Side-chain edits in a minibinder against RlpA

The target is the bacterial endolytic peptidoglycan transglycosylase RlpA: MKNLLITLVTMTATMTTAVSAHANIASWYGGKFHGKRTASGEIFNQHGLTVASNTHKLGSKLKVTNRANGKSVIVRVTDRGGFAKYGRTLDLSKGAFQKIASLGTGAIKVDIEKLH

The starting design is a 63-residue minibinder: MSEEARRLARAMRRELRADGDITETDVEMVAALADRLLSGEATAREVYGQFRAYLELRREQRQ

Co-folded model of the target and the binder:
Amino acid sequence: MKNLLITLVTMTATMTTAVSAHANIASWYGGKFHGKRTASGEIFNQHGLTVASNTHKLGSKLKVTNRANGKSVIVRVTDRGGFAKYGRTLDLSKGAFQKIASLGTGAIKVDIEKLH
Amino acid sequence: MSEEARRLARAMRRELRADGDITETDVEMVAALADRLLSGEATAREVYGQFRAYLELRREQRQ
Repeated sequence: MKNLLITLVTMTATMTTAVSAHANIASWYGGKFHGKRTASGEIFNQHGLTVASNTHKLGSKLKVTNRANGKSVIVRVTDRGGFAKYGRTLDLSKGAFQKIASLGTGAIKVDIEKLH
Repeated sequence: MSEEARRLARAMRRELRADGDITETDVEMVAALADRLLSGEATAREVYGQFRAYLELRREQRQ
């Protein structure tokens, strides 16, 4: 009787990460802007799941992943301005940022995946 | 402006000047971050973390 060694063949899809020379950074904004109209025309709710961006189209959905812990949040692009002026910077709503980091960090390095 | 916000704004401007000439964008960023502290939207620690991220991007852009 042959002893059969069962080899678990795990299909590891080696992630082909899109390598960017520049990191994406996300900060957050809130309270002062709560109830004000955004660039999309929506009323900003600091507890919602939204983001300001100067590079992604208004209405787009982004999956934002915190590089330090792997936590993700899906947000809708509703606004412009702020930190978004600085290349690869996003400005998450307070509520969205809290899903993936402590507010006390102030800003985090992120990966961004456009969903649509 | 509270003493804490004024102290923070001075610290941020000092760091910006050490890295190079201060721009209009830099002034706007410092004012915005100080306002977040004054309004109670963020603590000094949170604001300074955001400032450090801004500095990192600014240094990259000035290469």

The binder meets the target through helix 2, helix 3 and the loop between them. The target site includes strand residues I25, S27, W28 and K109, loops at G30–K32 and K85–R88, and the stretch from L103 to A107. All structures and binding outcomes here are computed predictions, and none comes from an experiment. Each candidate is compared with the parent, the best design up to that point. Edits always refer to binder residues.

1. A53R+E60G changes helix 3, where A53 grazes target I25 and A107, and E60 grazes target H22. The predictions suggest that the pair may render the binder less potent than the parent. No reliable pose emerges. Arginine may be too bulky and glycine may weaken the helix, but the two effects are not separated.

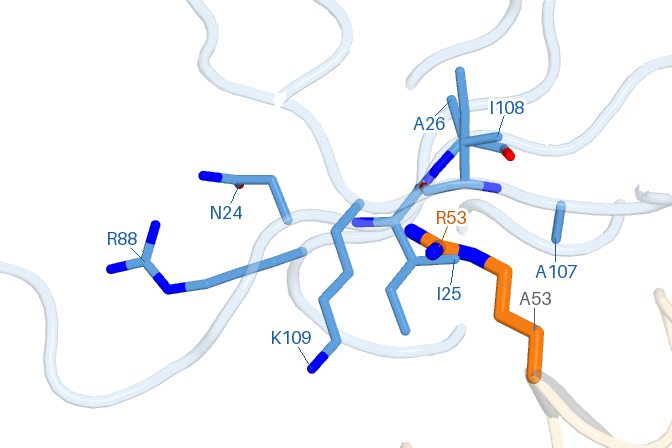
A53R on the parent's pose near target I25 and A107, with the old side chain gray, the new one orange and target residues blue. Each close-up shows one of several predicted models, with close polar atoms joined by dashes; some don't hold up in repeat predictions, and the text doesn't count them.

2. T25D+L57Y replaces T25 of helix 2, which rests on target Y86, and L57 of helix 3, which lies against target I25 and T89. Once these edits are made, the binder is predicted to bind more loosely. Its placement is uncertain. A charge beside the aromatic ring or crowding by the new tyrosine could be responsible.

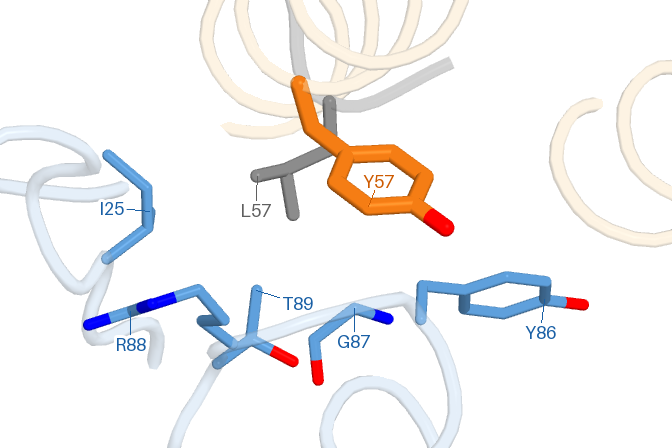
L57Y with target I25, Y86 and T89.

3. E41L removes a loop glutamate that hydrogen-bonds to the backbone of target G30. Applied to this binder, it yields a looser predicted binder, with no dependable pose. Leucine's nonpolar side chain is probably a poor match for the target's exposed backbone groups.

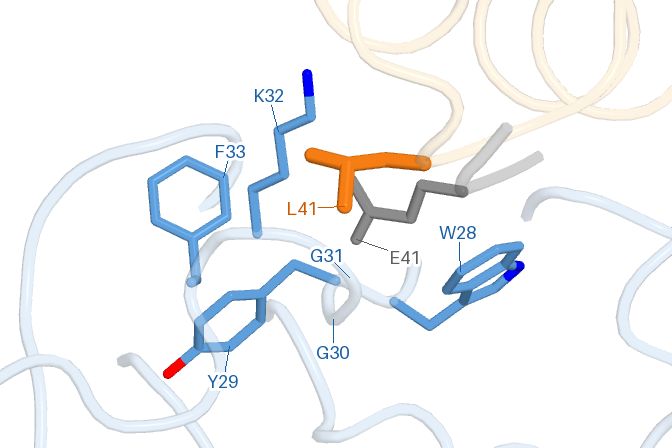
E41L with target G30, G31 and K32.

4. S39D+L57I alters S39 of helix 2, which has no lasting target contact, and L57, which lies against target I25 and T89. All told, the variant is predicted to bind more strongly, and it becomes the parent. The pose shifts, leaving D39 lightly touching target K32 and I57 skimming target I25, Y86 and G87. Binder E41 gains a backbone hydrogen bond to target K94, while binder Q50 and A53 settle against target W28 and A107, respectively. Contacts of binder M29 with target F83 and binder E46 with target G104 are lost, as is the salt bridge from binder D35 to target K32. The benefit may lie in this reseating, and neither edit can be credited alone.

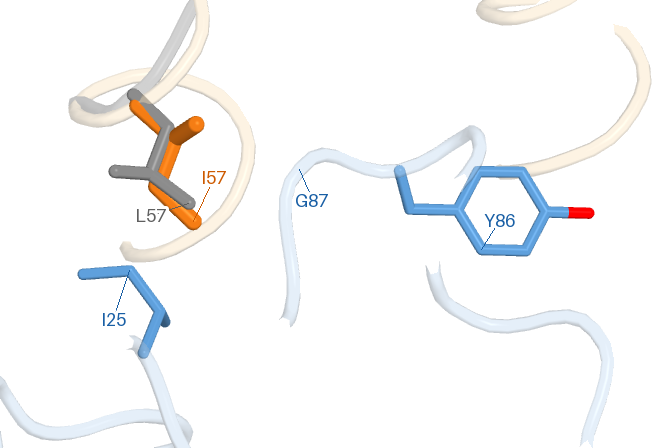
L57I with target I25, Y86 and G87, the earlier binder overlaid on the candidate's pose.

5. A53L enlarges an alanine that now sits against target A107. The variant is predicted to bind far worse, and the complex cannot be placed reliably. Helix 3 probably approaches the target too closely here to admit leucine.

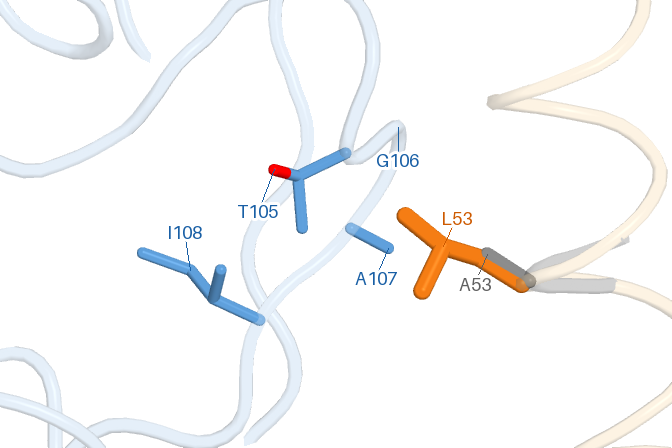
A53L on the parent's pose, beside target G106 and A107.

6. G49A adds a methyl group where helix 3 brushes target G104, T105 and G106. In this variant, predicted recognition of the target is much poorer than in the parent. No trustworthy pose remains. Although alanine usually favors a helix, even one extra carbon seems to obstruct the approach to the target backbone.

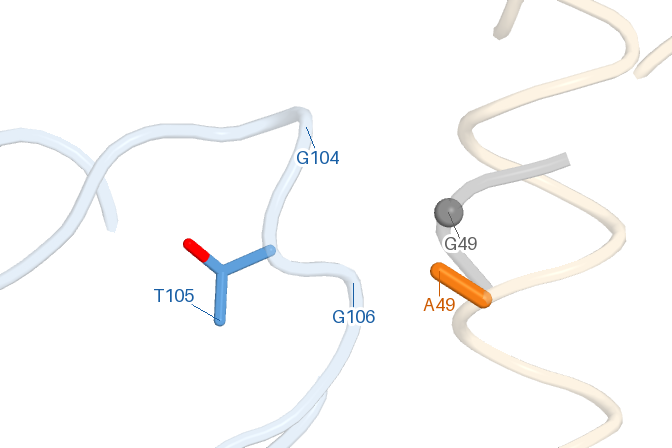
G49A with target G104, T105 and G106.

7. D39F+Q50S replaces D39, in light contact with target K32, and Q50 of helix 3. Q50 hydrogen-bonds to target S27 and the W28 backbone, and lies against target W28 and G106. In the predictions, the pair renders the binder far less potent, leaving its pose unresolved. Serine is probably too short to reproduce the glutamine's bonds, but the loss of an acid near the target lysine may also contribute.

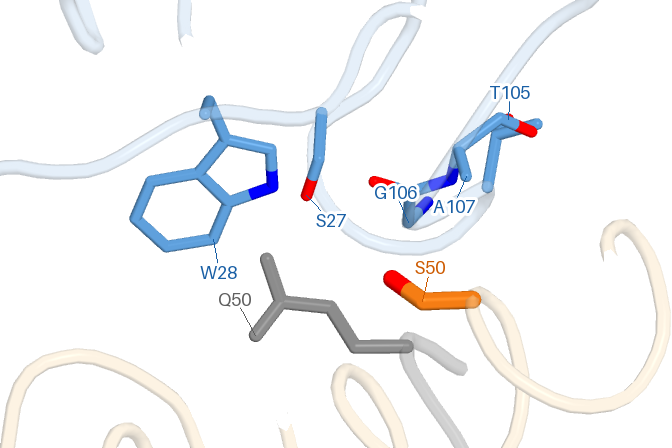
Q50S with target S27, W28 and G106.

8. E46R+Y54H changes two helix 3 residues: E46 rests on target W28 and L103, and Y54 on target Y86. With both edits in place, the binder is expected to bind much more loosely. No convincing pose is found. Charge reversal in the neighborhood of target K94 and a smaller, more polar ring against target Y86 are both plausible causes.

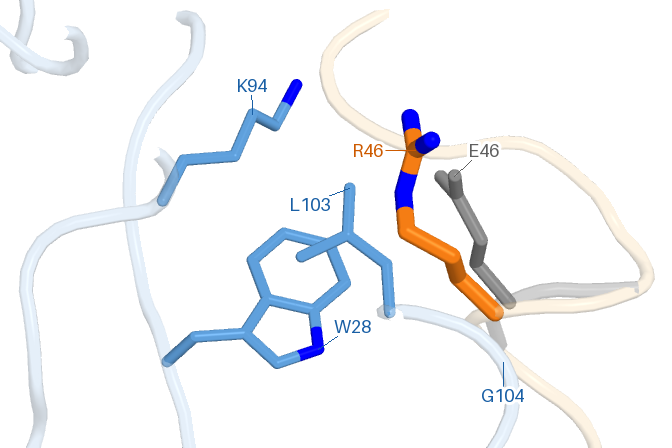
E46R on the parent's pose, with target W28, K94 and L103.

9. Q50M exchanges the amide bonded to target S27 and the W28 backbone for a nonpolar chain of similar length. The edit yields a looser predicted binder. M50 keeps the contacts with target W28 and G106 but makes neither hydrogen bond. Elsewhere, binder M29 regains target F83, binder E56 forms a salt bridge with target K109, and binder E41 loses its bond to target K94. Filling the space at position 50 appears insufficient without the amide's polar contacts.

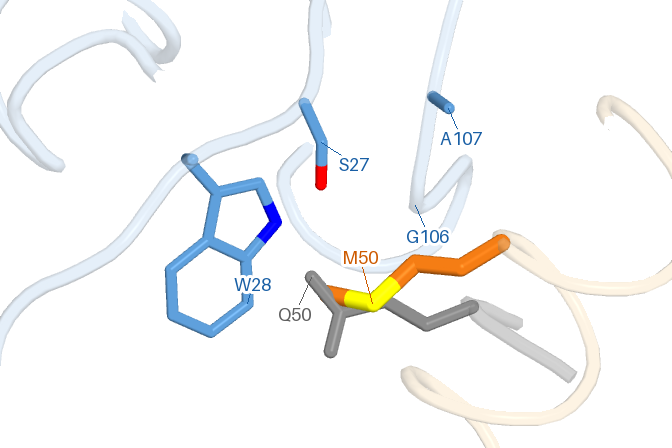
Q50M with target S27, W28 and G106.

10. E28D shortens the helix 2 acid that forms a salt bridge with target K85. Overall, the variant binds no differently in the predictions, and the parent is retained. D28 preserves the bridge, presumably because the flexible lysine can reach either acid.

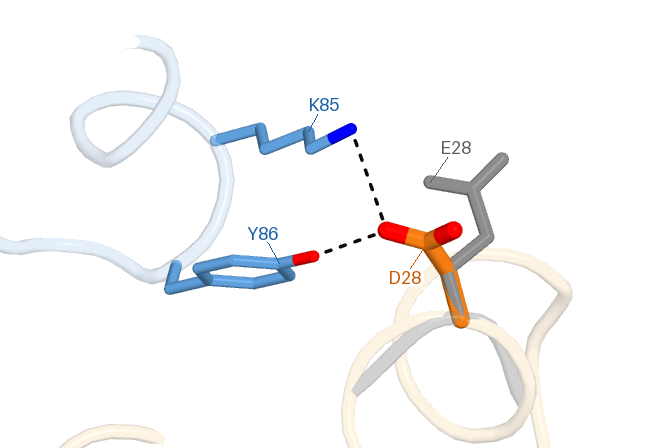
E28D with target K85 and Y86.

11. E46F+G49L places large hydrophobic groups at E46, which contacts target W28 and L103, and at G49, which skirts target G104–G106. The variant is modelled to bind far worse and has no settled pose. Since alanine is already disfavored at position 49, leucine there could suffice to explain the loss. The effect of phenylalanine remains unknown.

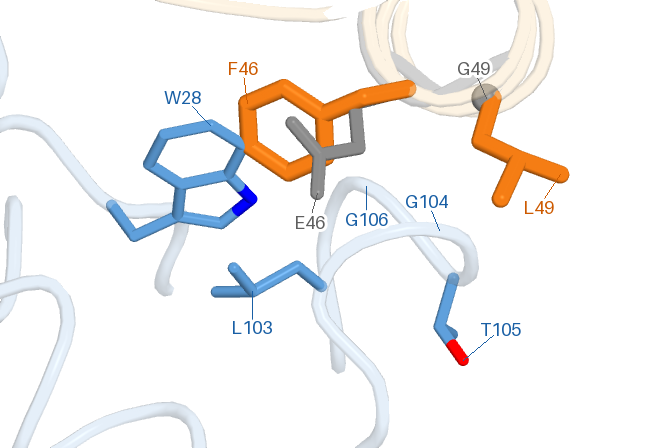
E46F+G49L on the parent's pose, with target W28 and L103–G106.

12. G49R+E60Q changes the glycine beside target G104–G106 and neutralizes E60, which in this parent forms a salt bridge with target K109. Computed recognition of the target is much poorer, and the binder's position is ill defined. Crowding at position 49 again seems likely, possibly compounded by the loss of the charge pair.

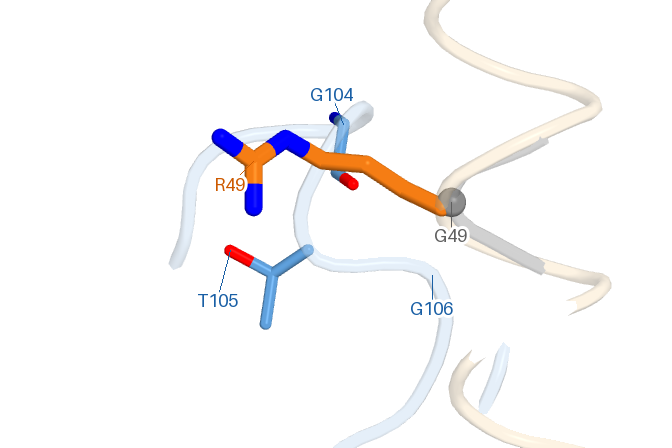
G49R on the parent's pose, with target G104, T105 and G106.

13. E41S shortens the loop residue that lies along target G30 and G31, hydrogen-bonds to the G30 backbone and makes a backbone hydrogen bond with target K94. The edit may render the binder more potent, according to the predictions, and it is carried into the new parent. S41 hydrogen-bonds to the backbone of target K32 instead. Taken with E41L, this suggests that the target loop suits a polar partner, and that a compact one fits best.

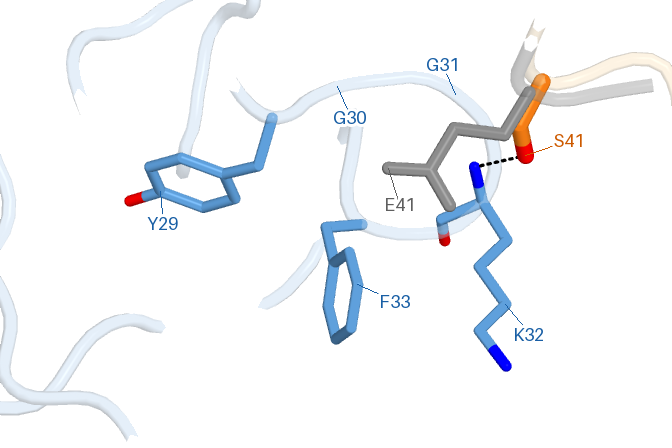
E41S with target G30, G31 and K32.

14. D39F+E60K removes two acids: D39 now lies against target K32, and E60 pairs with target K109. Once both are replaced, the binder is predicted to bind far more loosely, with no credible pose. Each target lysine loses an acidic neighbor, and K60 may repel target K109, but the share of each edit is unknown.

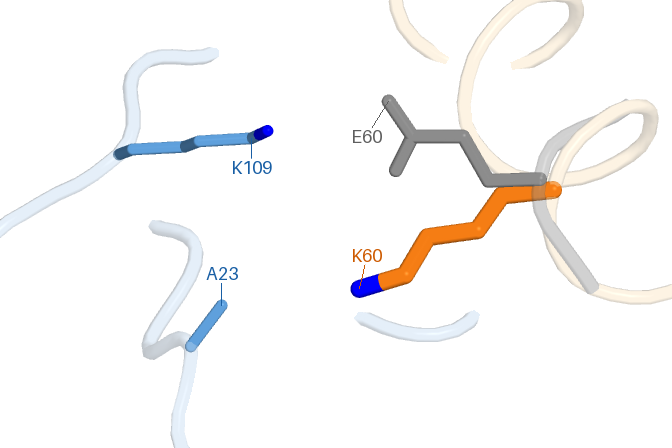
E60K on the parent's pose, with target A23 and K109.

15. R36Q replaces a helix 2 arginine resting on target W28. Applied to this binder, it yields predicted binding about equivalent to that of the parent, which is kept. Q36 only brushes target W28, while binder S41 gains a backbone hydrogen bond to target K94. Either the arginine contact contributes little or the new bond offsets its loss.

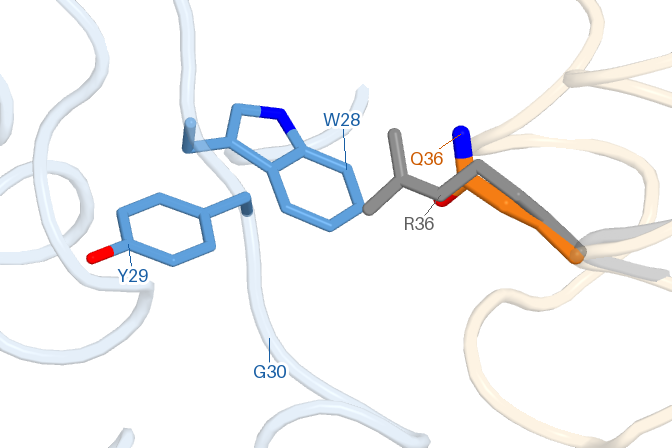
R36Q with target W28, Y29 and G30.

16. A53R, this time alone, replaces the alanine that fits against target G106 and A107. All told, the variant is predicted to bind much more weakly, and no reliable pose is obtained. Both leucine and arginine are thus disfavored here, which points to size more than charge as the limit.

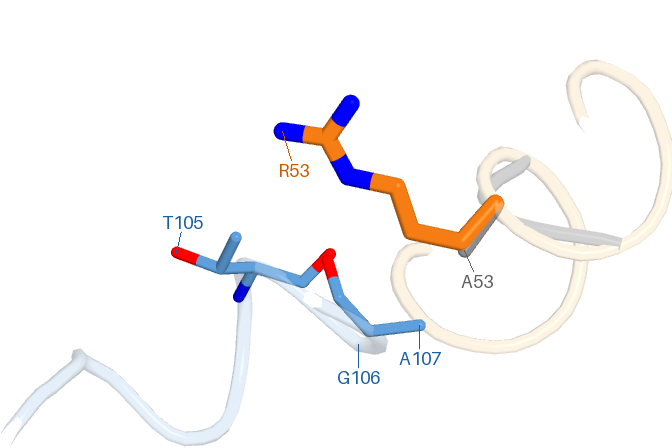
A53R on the parent's pose, with target T105, G106 and A107.

17. T25I+M29Q changes two helix 2 residues that both lie against target Y86. The variant is predicted to bind better and becomes the parent. Binder I25 contacts target K85 as well as Y86, Q29 keeps its contact with that ring, and binder E28 now touches it too. Binder R36 comes close to the like charge of target R88, a possible cost. Fuller packing around target Y86 may explain the gain, although the edits are not tested separately.

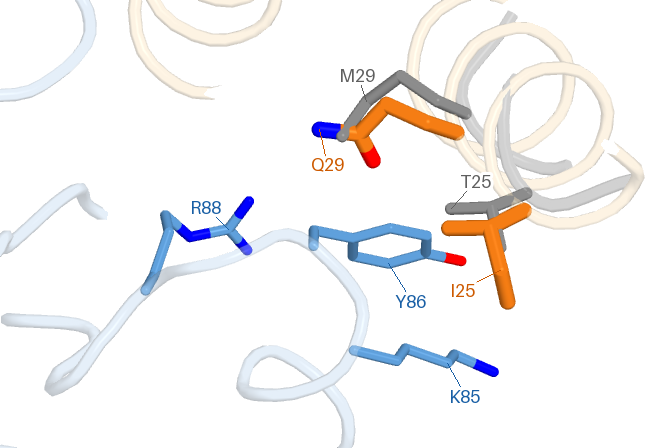
T25I+M29Q with target K85, Y86 and R88.

Candidate 17 is the best design overall, carrying T25I+M29Q+S39D+E41S+L57I. It is predicted to bind far better than the starting design, and its interface is modelled with confidence.

The final sequence is: MSEEARRLARAMRRELRADGDITEIDVEQVAALADRLLDGSATAREVYGQFRAYLEIRREQRQ

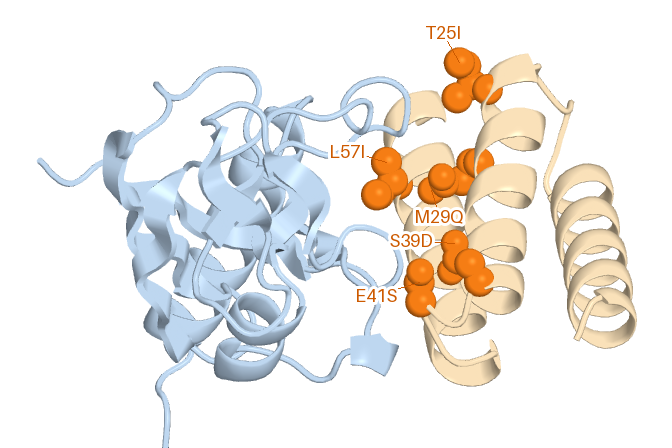
The final complex, with the target pale blue, the binder pale orange and the side chains that differ from the start as orange spheres.

The predictions favor a binder whose helix 3 lies close against target G104–A107, with glycine at binder position 49 and alanine at 53. Beside them, glutamine at 50 supplies hydrogen bonds to target S27 and the W28 backbone. In the binder loop, a small polar residue at 41 suits the backbone of target G30–K32. These preferences have the clearest support, because each rests on single edits.

Around target Y86, the favored design places I25, Q29 and Y54, while its I57 contacts target I25 and G87, and its E46 contacts target W28 and L103. Acids at binder positions 28, 39 and 60 meet target K85, K32 and K109, respectively. Either acid serves at 28, and position 36 accepts arginine or glutamine. The other choices in this paragraph are less certain, because those positions change only in pairs.

The predictions argue against added bulk at binder positions 49 and 53, against nonpolar replacements at 41 and 50, and, more tentatively, against removing the acids that face the target's lysines.